The binder, an antibody Fv, covers a lysine- and arginine-rich loop on a bacterial DUF1905 domain-containing protein, along with a neighboring helix and the glutamate-bearing loop that follows it.

Target sequence: MNPNYSLARFTAILQKSTEKRGWTYVIWPESASFFGTRARVKVRASAEGEVFEGSFMPLGDGNHKLPLKGNFLELIEKEVGDQVSISILERLDTGPTCDIS

Starting design: VH: QVHLQQSGAELMKPGASVKISCKATGYPFKFHYLEWVKQRPGHGLEWLGEIYAFDGDSHYNEKFKGKATFTTDTSSNTAYMQLSSLTSEDSAVYYCSRTDDEESFLYWGQGTSVTVSS VL: DIVMTQATPSIPVTPGESVSISCRSNKSLKDKGGVDQLYWFLQRPGQSPRLLIFRASNLVSGVPDRFSGSGSGTAFTLRISRVEAADVGIYFCLQALDGTDTFGAGTKLELK

Modelled complex:
């Protein structure tokens, strides 16, 4: 019987872009190192215990941002400026596998 | 269900100001942008700008800066647009519409007619 | 501002015909992720705009599948197969890429 467990955990502050239609998101400074890439990475994750699918999007400076959608923010009762606990449960990319097992 | 209910028609004099409202129900208002769109007969549709409901962060079409001002009241889930220094060119139907990351412009208010008499 | 052009102001149709409505932009509508930020709306007389197609080719749930969107970059087409009386109205394209959102001038679909 295999229990569910996280691949990584971090906390971050919810931020919002000031660009037109800017999204709310968190930044994980270790994301590029953890995933071994600065490209988009699709994941299954949880925030405050609630599971979601999301994508780490390139920022252009080598880091990623992880957007959190408005309906999900309501569900986890978090607003811009709040601290959020994130667990990475599974990487969902379908591209070529890097052999590091 | 998502619903956007706008305030009623306005008959205004030149030089006055008017404030129209858009009351949102059925979604988490403070986590979404609300868009304002102008429709003048013979001139099609023009995007006026948007406001993020939580903090009031706004982006205006440059053509309407100084003409339109956006505000929100998160306690009543209501967005407002004020039009100042009204002229006949401001006579139009004004719509509010919600945007988000995946369903932008799916939901529209019923429109508010503003008529500026000469 | 990005200029959106709908070259045809009106298209008369007979029910059962198929029709295509064109929309062009003076700049590419692809965002940083390669997604075309182009939207199609129908406005029936006396009604609010109704979103039909989002991001160039995605059909909104509840819109009949006889509507389809195609194109990329700077040229886009809305196709309506087997036009019905309920399809009468003005069709607008919208670009929502960056800066100011802009609409095309509209194409009126009317029955002969």

Binder residues carry the prefix VH or VL, and all others belong to the target. Numbering runs sequentially along each chain and follows no antibody scheme. Nothing here is measured: structures and binding effects alike are a model's predictions.

## Trial 1: VH 59 and VL 101

VH His59 hydrogen-bonds to the target's Thr18 backbone and rests against Glu19 and Lys20, while VL Asp101 forms salt bridges with Lys20 and Arg21. Does changing VH histidine 59 to tyrosine and VL aspartate 101 to glutamate push affinity up or down?

Far down, the model predicts, so the starting design stays. The variant cannot be placed reliably. Either larger side chain may fit poorly against this loop.

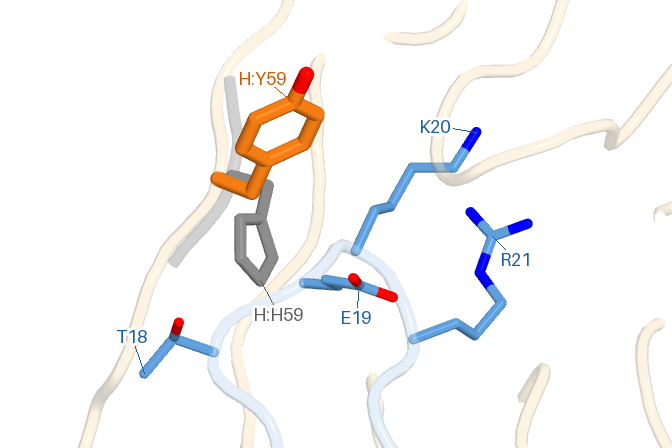
VH histidine 59 to tyrosine is overlaid on the earlier pose near Thr18, Glu19, Lys20 and Arg21, with the old side chain gray, the new one orange and target residues blue. Dashes in these pictures mark polar contacts in a single prediction; the text counts only contacts that most of the models share.

## Trial 2: VH 35 and 102

VH Glu35 pairs with the target's Arg21, and VH Glu102 with Lys69. What is the expected outcome of VH glutamate 35 to valine with VH glutamate 102 to aspartate?

Probably diminished binding, and neither is kept. No dependable structure emerges, but valine removes a charge and aspartate shortens the reach of another, so either salt bridge could suffer.

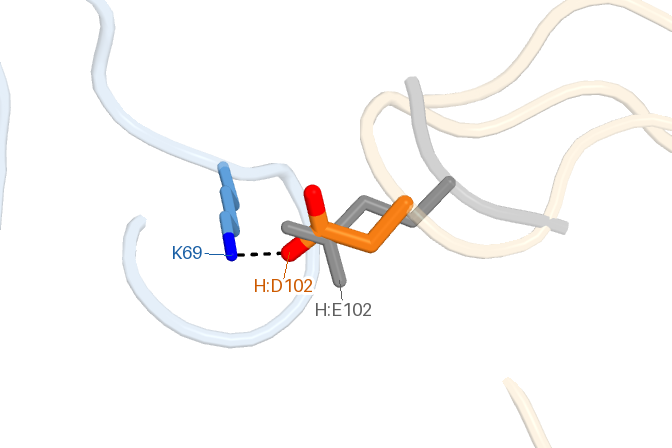
VH glutamate 102 to aspartate appears with the target's Lys69.

## Trial 3: VH 31 and 105

VH Phe31 nestles among Gly70, Leu73, Glu74, Lys78 and Glu79, whereas VH Phe105 only grazes Arg21. With VH phenylalanine 31 to leucine and VH phenylalanine 105 to tryptophan, does the variant bind more tightly than the best design so far?

No, predicted binding is weaker, and both are dropped. The binding geometry is uncertain. Leucine may cover the helix less well than a ring, or tryptophan may crowd its surroundings.

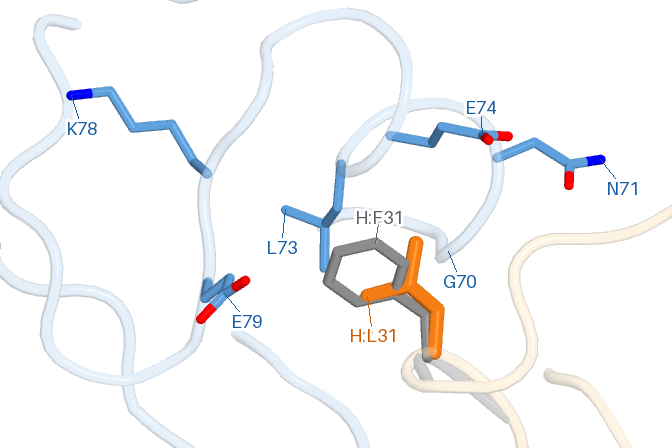
VH phenylalanine 31 to leucine is overlaid on the earlier pose near the target's Gly70, Leu73, Glu74 and Glu79.

## Trial 4: VL 33

VL Gly33 has no consistent contact with the target. Should VL glycine 33 to glutamate be avoided?

Not necessarily: it is predicted to be about neutral, though it is not adopted. The glutamate brushes Arg40 and Met57, and VH Glu102 gains packing against Lys69, apparently too little to matter.

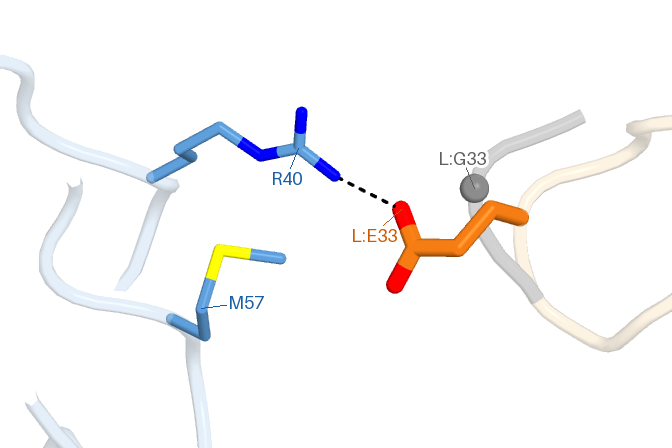
VL glycine 33 to glutamate appears with the target's Arg40 and Met57.

## Trial 5: VH 28 and VL 96

VH Pro28 lies against Asn71 and Glu74 on the helix, and VL Ala96 lightly touches Lys20 and Arg21. After VH proline 28 to lysine and VL alanine 96 to valine, is binding increased, decreased or unchanged?

Increased, by prediction, making this the best design so far. VH Lys28 packs against Glu74, hydrogen-bonds to it through its own backbone and forms a salt bridge with Glu77. VL Val96 still only skims Lys20 and Arg21. Elsewhere, VH His32 gains a hydrogen bond to Glu74, VH Tyr33 settles against Lys16, and VH Phe31 trades Gly70 for Glu77.

Lysine offers a backbone NH that proline lacks, plus a charge suited to this acidic patch. That could explain the gain, although neither replacement is tested alone.

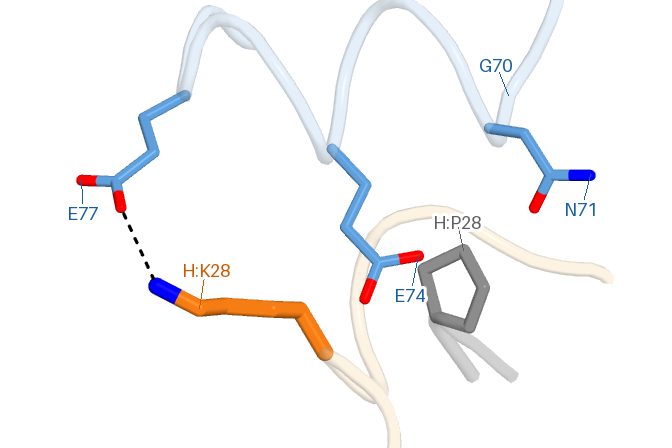
VH proline 28 to lysine appears with the target's Gly70, Asn71, Glu74 and Glu77.

## Trial 6: VH 33 and 99

VH Tyr33 lies against Lys16 and Arg21 and hydrogen-bonds to Lys16 and the Gly22 backbone, while VH Thr99 just reaches Arg21. Assume VH tyrosine 33 to alanine and VH threonine 99 to glutamine are introduced. Is binding predicted to drop?

Yes, steeply, and the pair is discarded. There is no trustworthy pose to inspect. Alanine cannot supply the ring or hydroxyl, a plausible cause, though glutamine may also crowd Arg21.

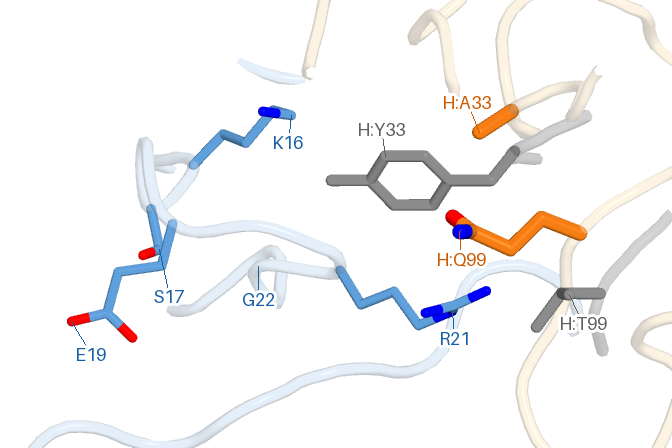
VH tyrosine 33 to alanine and VH threonine 99 to glutamine appear near the target's Lys16, Arg21 and Gly22.

## Trial 7: VH 105

VH Phe105 makes only glancing contact with Arg21. Which way does VH phenylalanine 105 to aspartate move affinity?

Down, in the model, so phenylalanine stays. The aspartate finds no lasting target partner. VH Phe31 regains Gly70, but VH Lys28 loses its bridge to Glu77 and VH Asp100 its hydrogen bond to Asn71. Direct contacts explain little here, and the ring may instead support the binder's own loop.

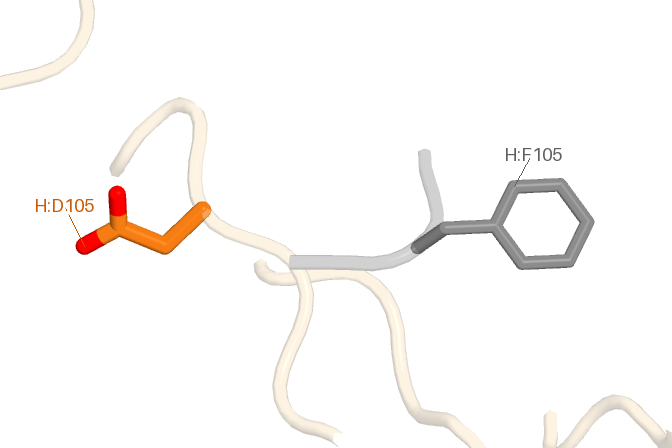
VH phenylalanine 105 to aspartate is shown with the old binder overlaid on the new pose and no target residue close enough to draw.

## Trial 8: VH 52

VH Tyr52 leans on the target's Lys16. What should we expect from VH tyrosine 52 to lysine?

Greatly diminished binding is predicted, and tyrosine remains. The lysine scarcely meets Lys16 and Thr24, and hydrogen bonds vanish from VH Tyr33 to the Gly22 backbone and from VH Asp101 to the Asn71 backbone. Lost aromatic packing is the likely cause, perhaps compounded by repulsion between the lysines.

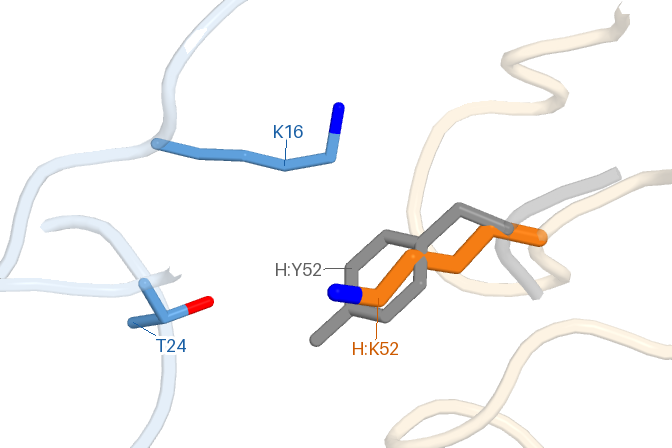
VH tyrosine 52 to lysine appears with the target's Lys16 and Thr24.

## Trial 9: VH 52 and 54

VH Tyr52 contacts Lys16, and VH Phe54 covers Glu79 and Val80. Does combining VH tyrosine 52 to lysine with VH phenylalanine 54 to tyrosine give tighter binding than the best design so far?

No, computed binding is far weaker, and neither is retained. The model settles on no clear arrangement. Since the lysine alone already costs a great deal, this says little about tyrosine at VH 54.

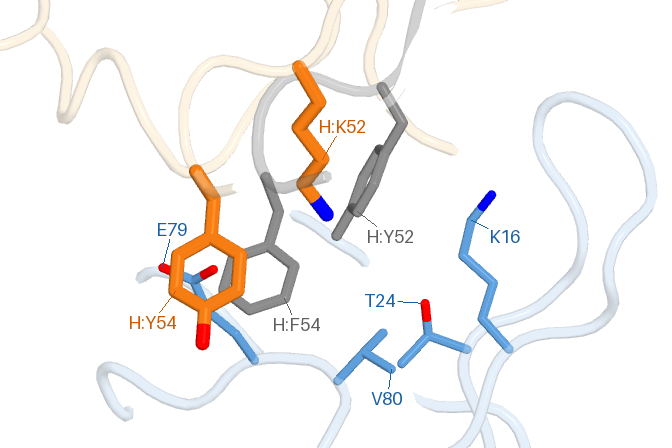
VH tyrosine 52 to lysine and VH phenylalanine 54 to tyrosine appear with the target's Lys16, Thr24, Glu79 and Val80.

## Trial 10: VH 31

VH Phe31 now sits against Leu73, Glu74, Glu77, Lys78 and Glu79. Should VH phenylalanine 31 to tyrosine be avoided?

No, it boosts predicted binding and joins the best design so far. The ring keeps Leu73, Glu74 and Glu79, picks up Gly70 and leaves Glu77 and Lys78. A new hydrogen bond to Glu79 suggests that tyrosine helps by adding a polar contact while preserving aromatic packing.

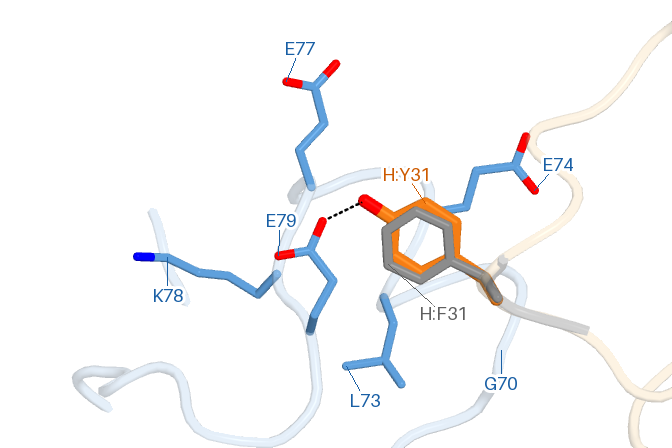
VH phenylalanine 31 to tyrosine appears near the target's Gly70, Leu73, Glu74 and Glu79.

## Trial 11: VH 28 and 57

VH Lys28 engages Glu74 and Glu77, and VH Asp57 forms a salt bridge with Lys16. Do VH lysine 28 to arginine and VH aspartate 57 to leucine leave binding increased, decreased or unchanged?

Roughly unchanged, by prediction, so neither is carried forward. Arginine keeps the backbone hydrogen bond to Glu74 and the bridge to Glu77. Leucine gives up Lys16 to lie against Thr18, and VH Asp101 loses its bond to the Asn71 backbone. Both replacements may be tolerated, or their effects may cancel.

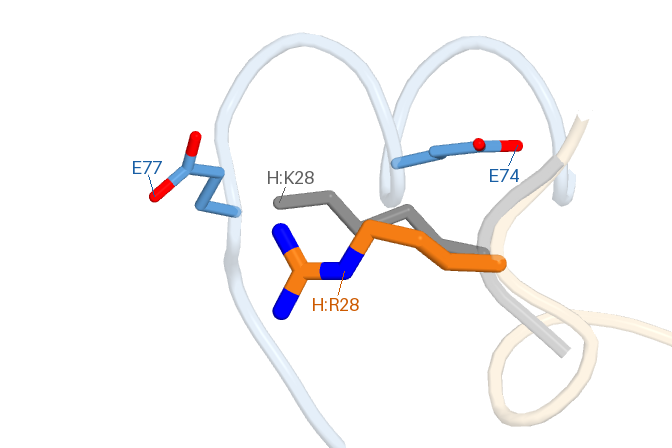
VH lysine 28 to arginine appears with the target's Glu74 and Glu77.

## Trial 12: VL 99

The backbone of VL Gly99 hydrogen-bonds to Lys20. Suppose we change VL glycine 99 to alanine. Is binding predicted to drop?

No, it is predicted to stay about level, and glycine is kept. Alanine makes only faint contact with Lys20, which suggests that the lost hydrogen bond contributes little.

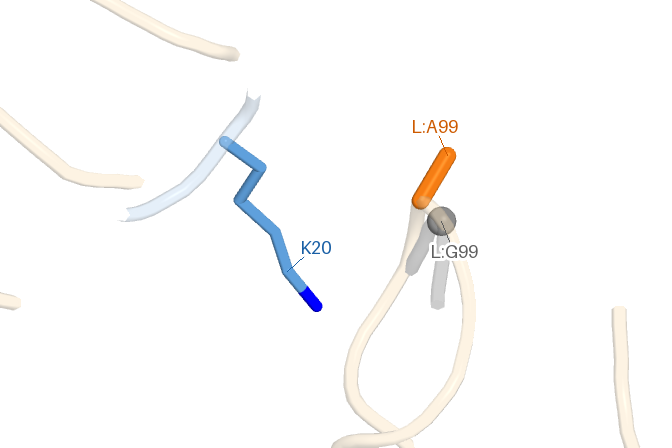
VL glycine 99 to alanine appears with the target's Lys20.

## Trial 13: VL 99 again

VL Gly99 still holds Lys20 through its backbone. Does VL glycine 99 to tyrosine push affinity up or down?

Neither direction, it seems from the model, and glycine again stays. Tyrosine preserves the hydrogen bond and adds packing against Lys20, while VH Asp101 loses its bond to the Asn71 backbone. There appears to be room for bulk here, but no net reward.

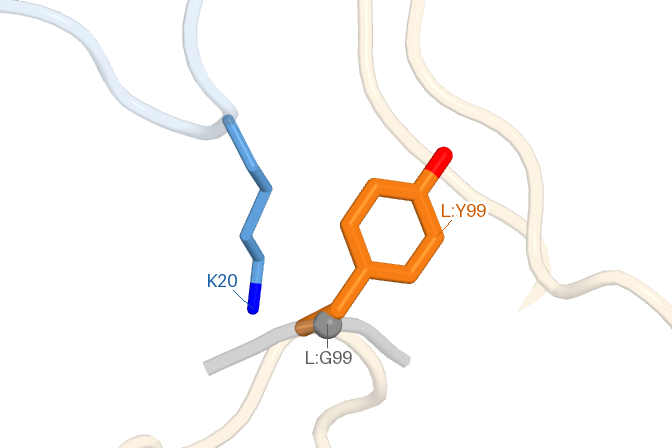
VL glycine 99 to tyrosine appears with the target's Lys20.

## Trial 14: VH 52 and 54 again

VH Tyr52 rests on Lys16, and VH Phe54 on Glu79 and Val80. What is the expected outcome of VH tyrosine 52 to glutamate with VH phenylalanine 54 to leucine?

Probably much weaker binding, and both are set aside. No reliable pose is found. A charge complementary to Lys16 apparently cannot make up for removing both rings, though their separate shares are unknown.

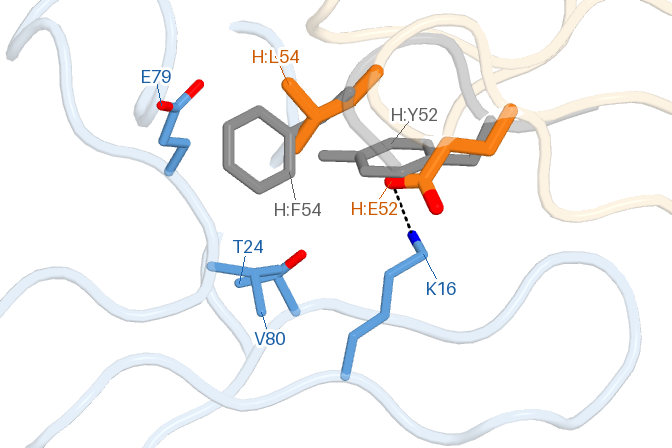
VH tyrosine 52 to glutamate and VH phenylalanine 54 to leucine appear with the target's Lys16, Thr24, Glu79 and Val80.

## Trial 15: VH 101

VH Asp101 lies against Lys69 and hydrogen-bonds to the backbones of Gly70 and Asn71. With VH aspartate 101 to glutamate, does the variant bind more tightly than the best design so far?

Yes, it is predicted to bind more tightly, and the replacement is kept. Glutamate retains the Lys69 and Gly70 contacts, releases Asn71 and reaches Trp23. Its extra length may improve the fit. The contacts explain this only partly, since links are also lost from VH Lys28 to Glu77, VH His32 to Glu74 and VH Asp100 to Asn71.

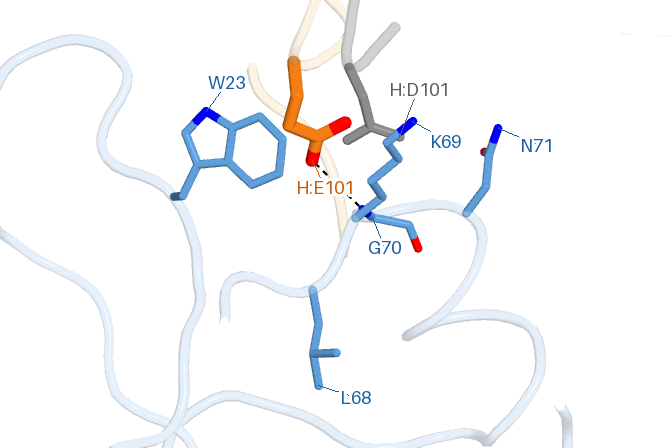
VH aspartate 101 to glutamate appears with the target's Trp23, Leu68, Lys69, Gly70 and Asn71.

## The resulting design

Which design comes out best overall? It carries VH Lys28, VH Tyr31, VH Glu101 and VL Val96. Its interface is modelled with confidence, and its predicted binding is far better than at the start.

Final sequence: VH: QVHLQQSGAELMKPGASVKISCKATGYKFKYHYLEWVKQRPGHGLEWLGEIYAFDGDSHYNEKFKGKATFTTDTSSNTAYMQLSSLTSEDSAVYYCSRTDEEESFLYWGQGTSVTVSS VL: DIVMTQATPSIPVTPGESVSISCRSNKSLKDKGGVDQLYWFLQRPGQSPRLLIFRASNLVSGVPDRFSGSGSGTAFTLRISRVEAADVGIYFCLQVLDGTDTFGAGTKLELK

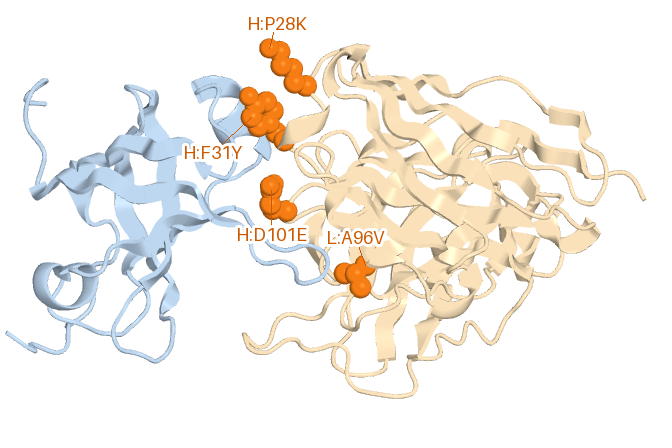
The whole final complex shows the target in pale blue and the binder in pale orange, with side chains that differ from the start as orange spheres.

What does this target want from a binder? Along the helix and its flanks, the predictions favor tyrosine at VH 31, for packing and a hydrogen bond to Glu79, and glutamate at VH 101, against Trp23 and Lys69. They also favor a basic residue with a free backbone NH at VH 28, although that gain comes together with VL Val96. Nearby, VH Lys30 pairs with Glu79, VH Glu102 pairs with Lys69, and VH Phe54 covers Glu79 and Val80.

On the basic stretch, the favored design sets aromatic VH Tyr33 and VH Tyr52 against Arg21 and Lys16, and VH Trp47 and VH His59 against Lys20. The acids VH Glu35, VH Glu50 and VL Asp101 surround Arg21.

The predictions argue most directly against lysine at VH 52 and aspartate at VH 105. Paired replacements also counsel against removing the rings at VH 31, 33 and 54, or disturbing VH His59 and the acids facing Arg21 and Lys69. VL 33 and VL 99 accept the replacements tried, with no predicted gain.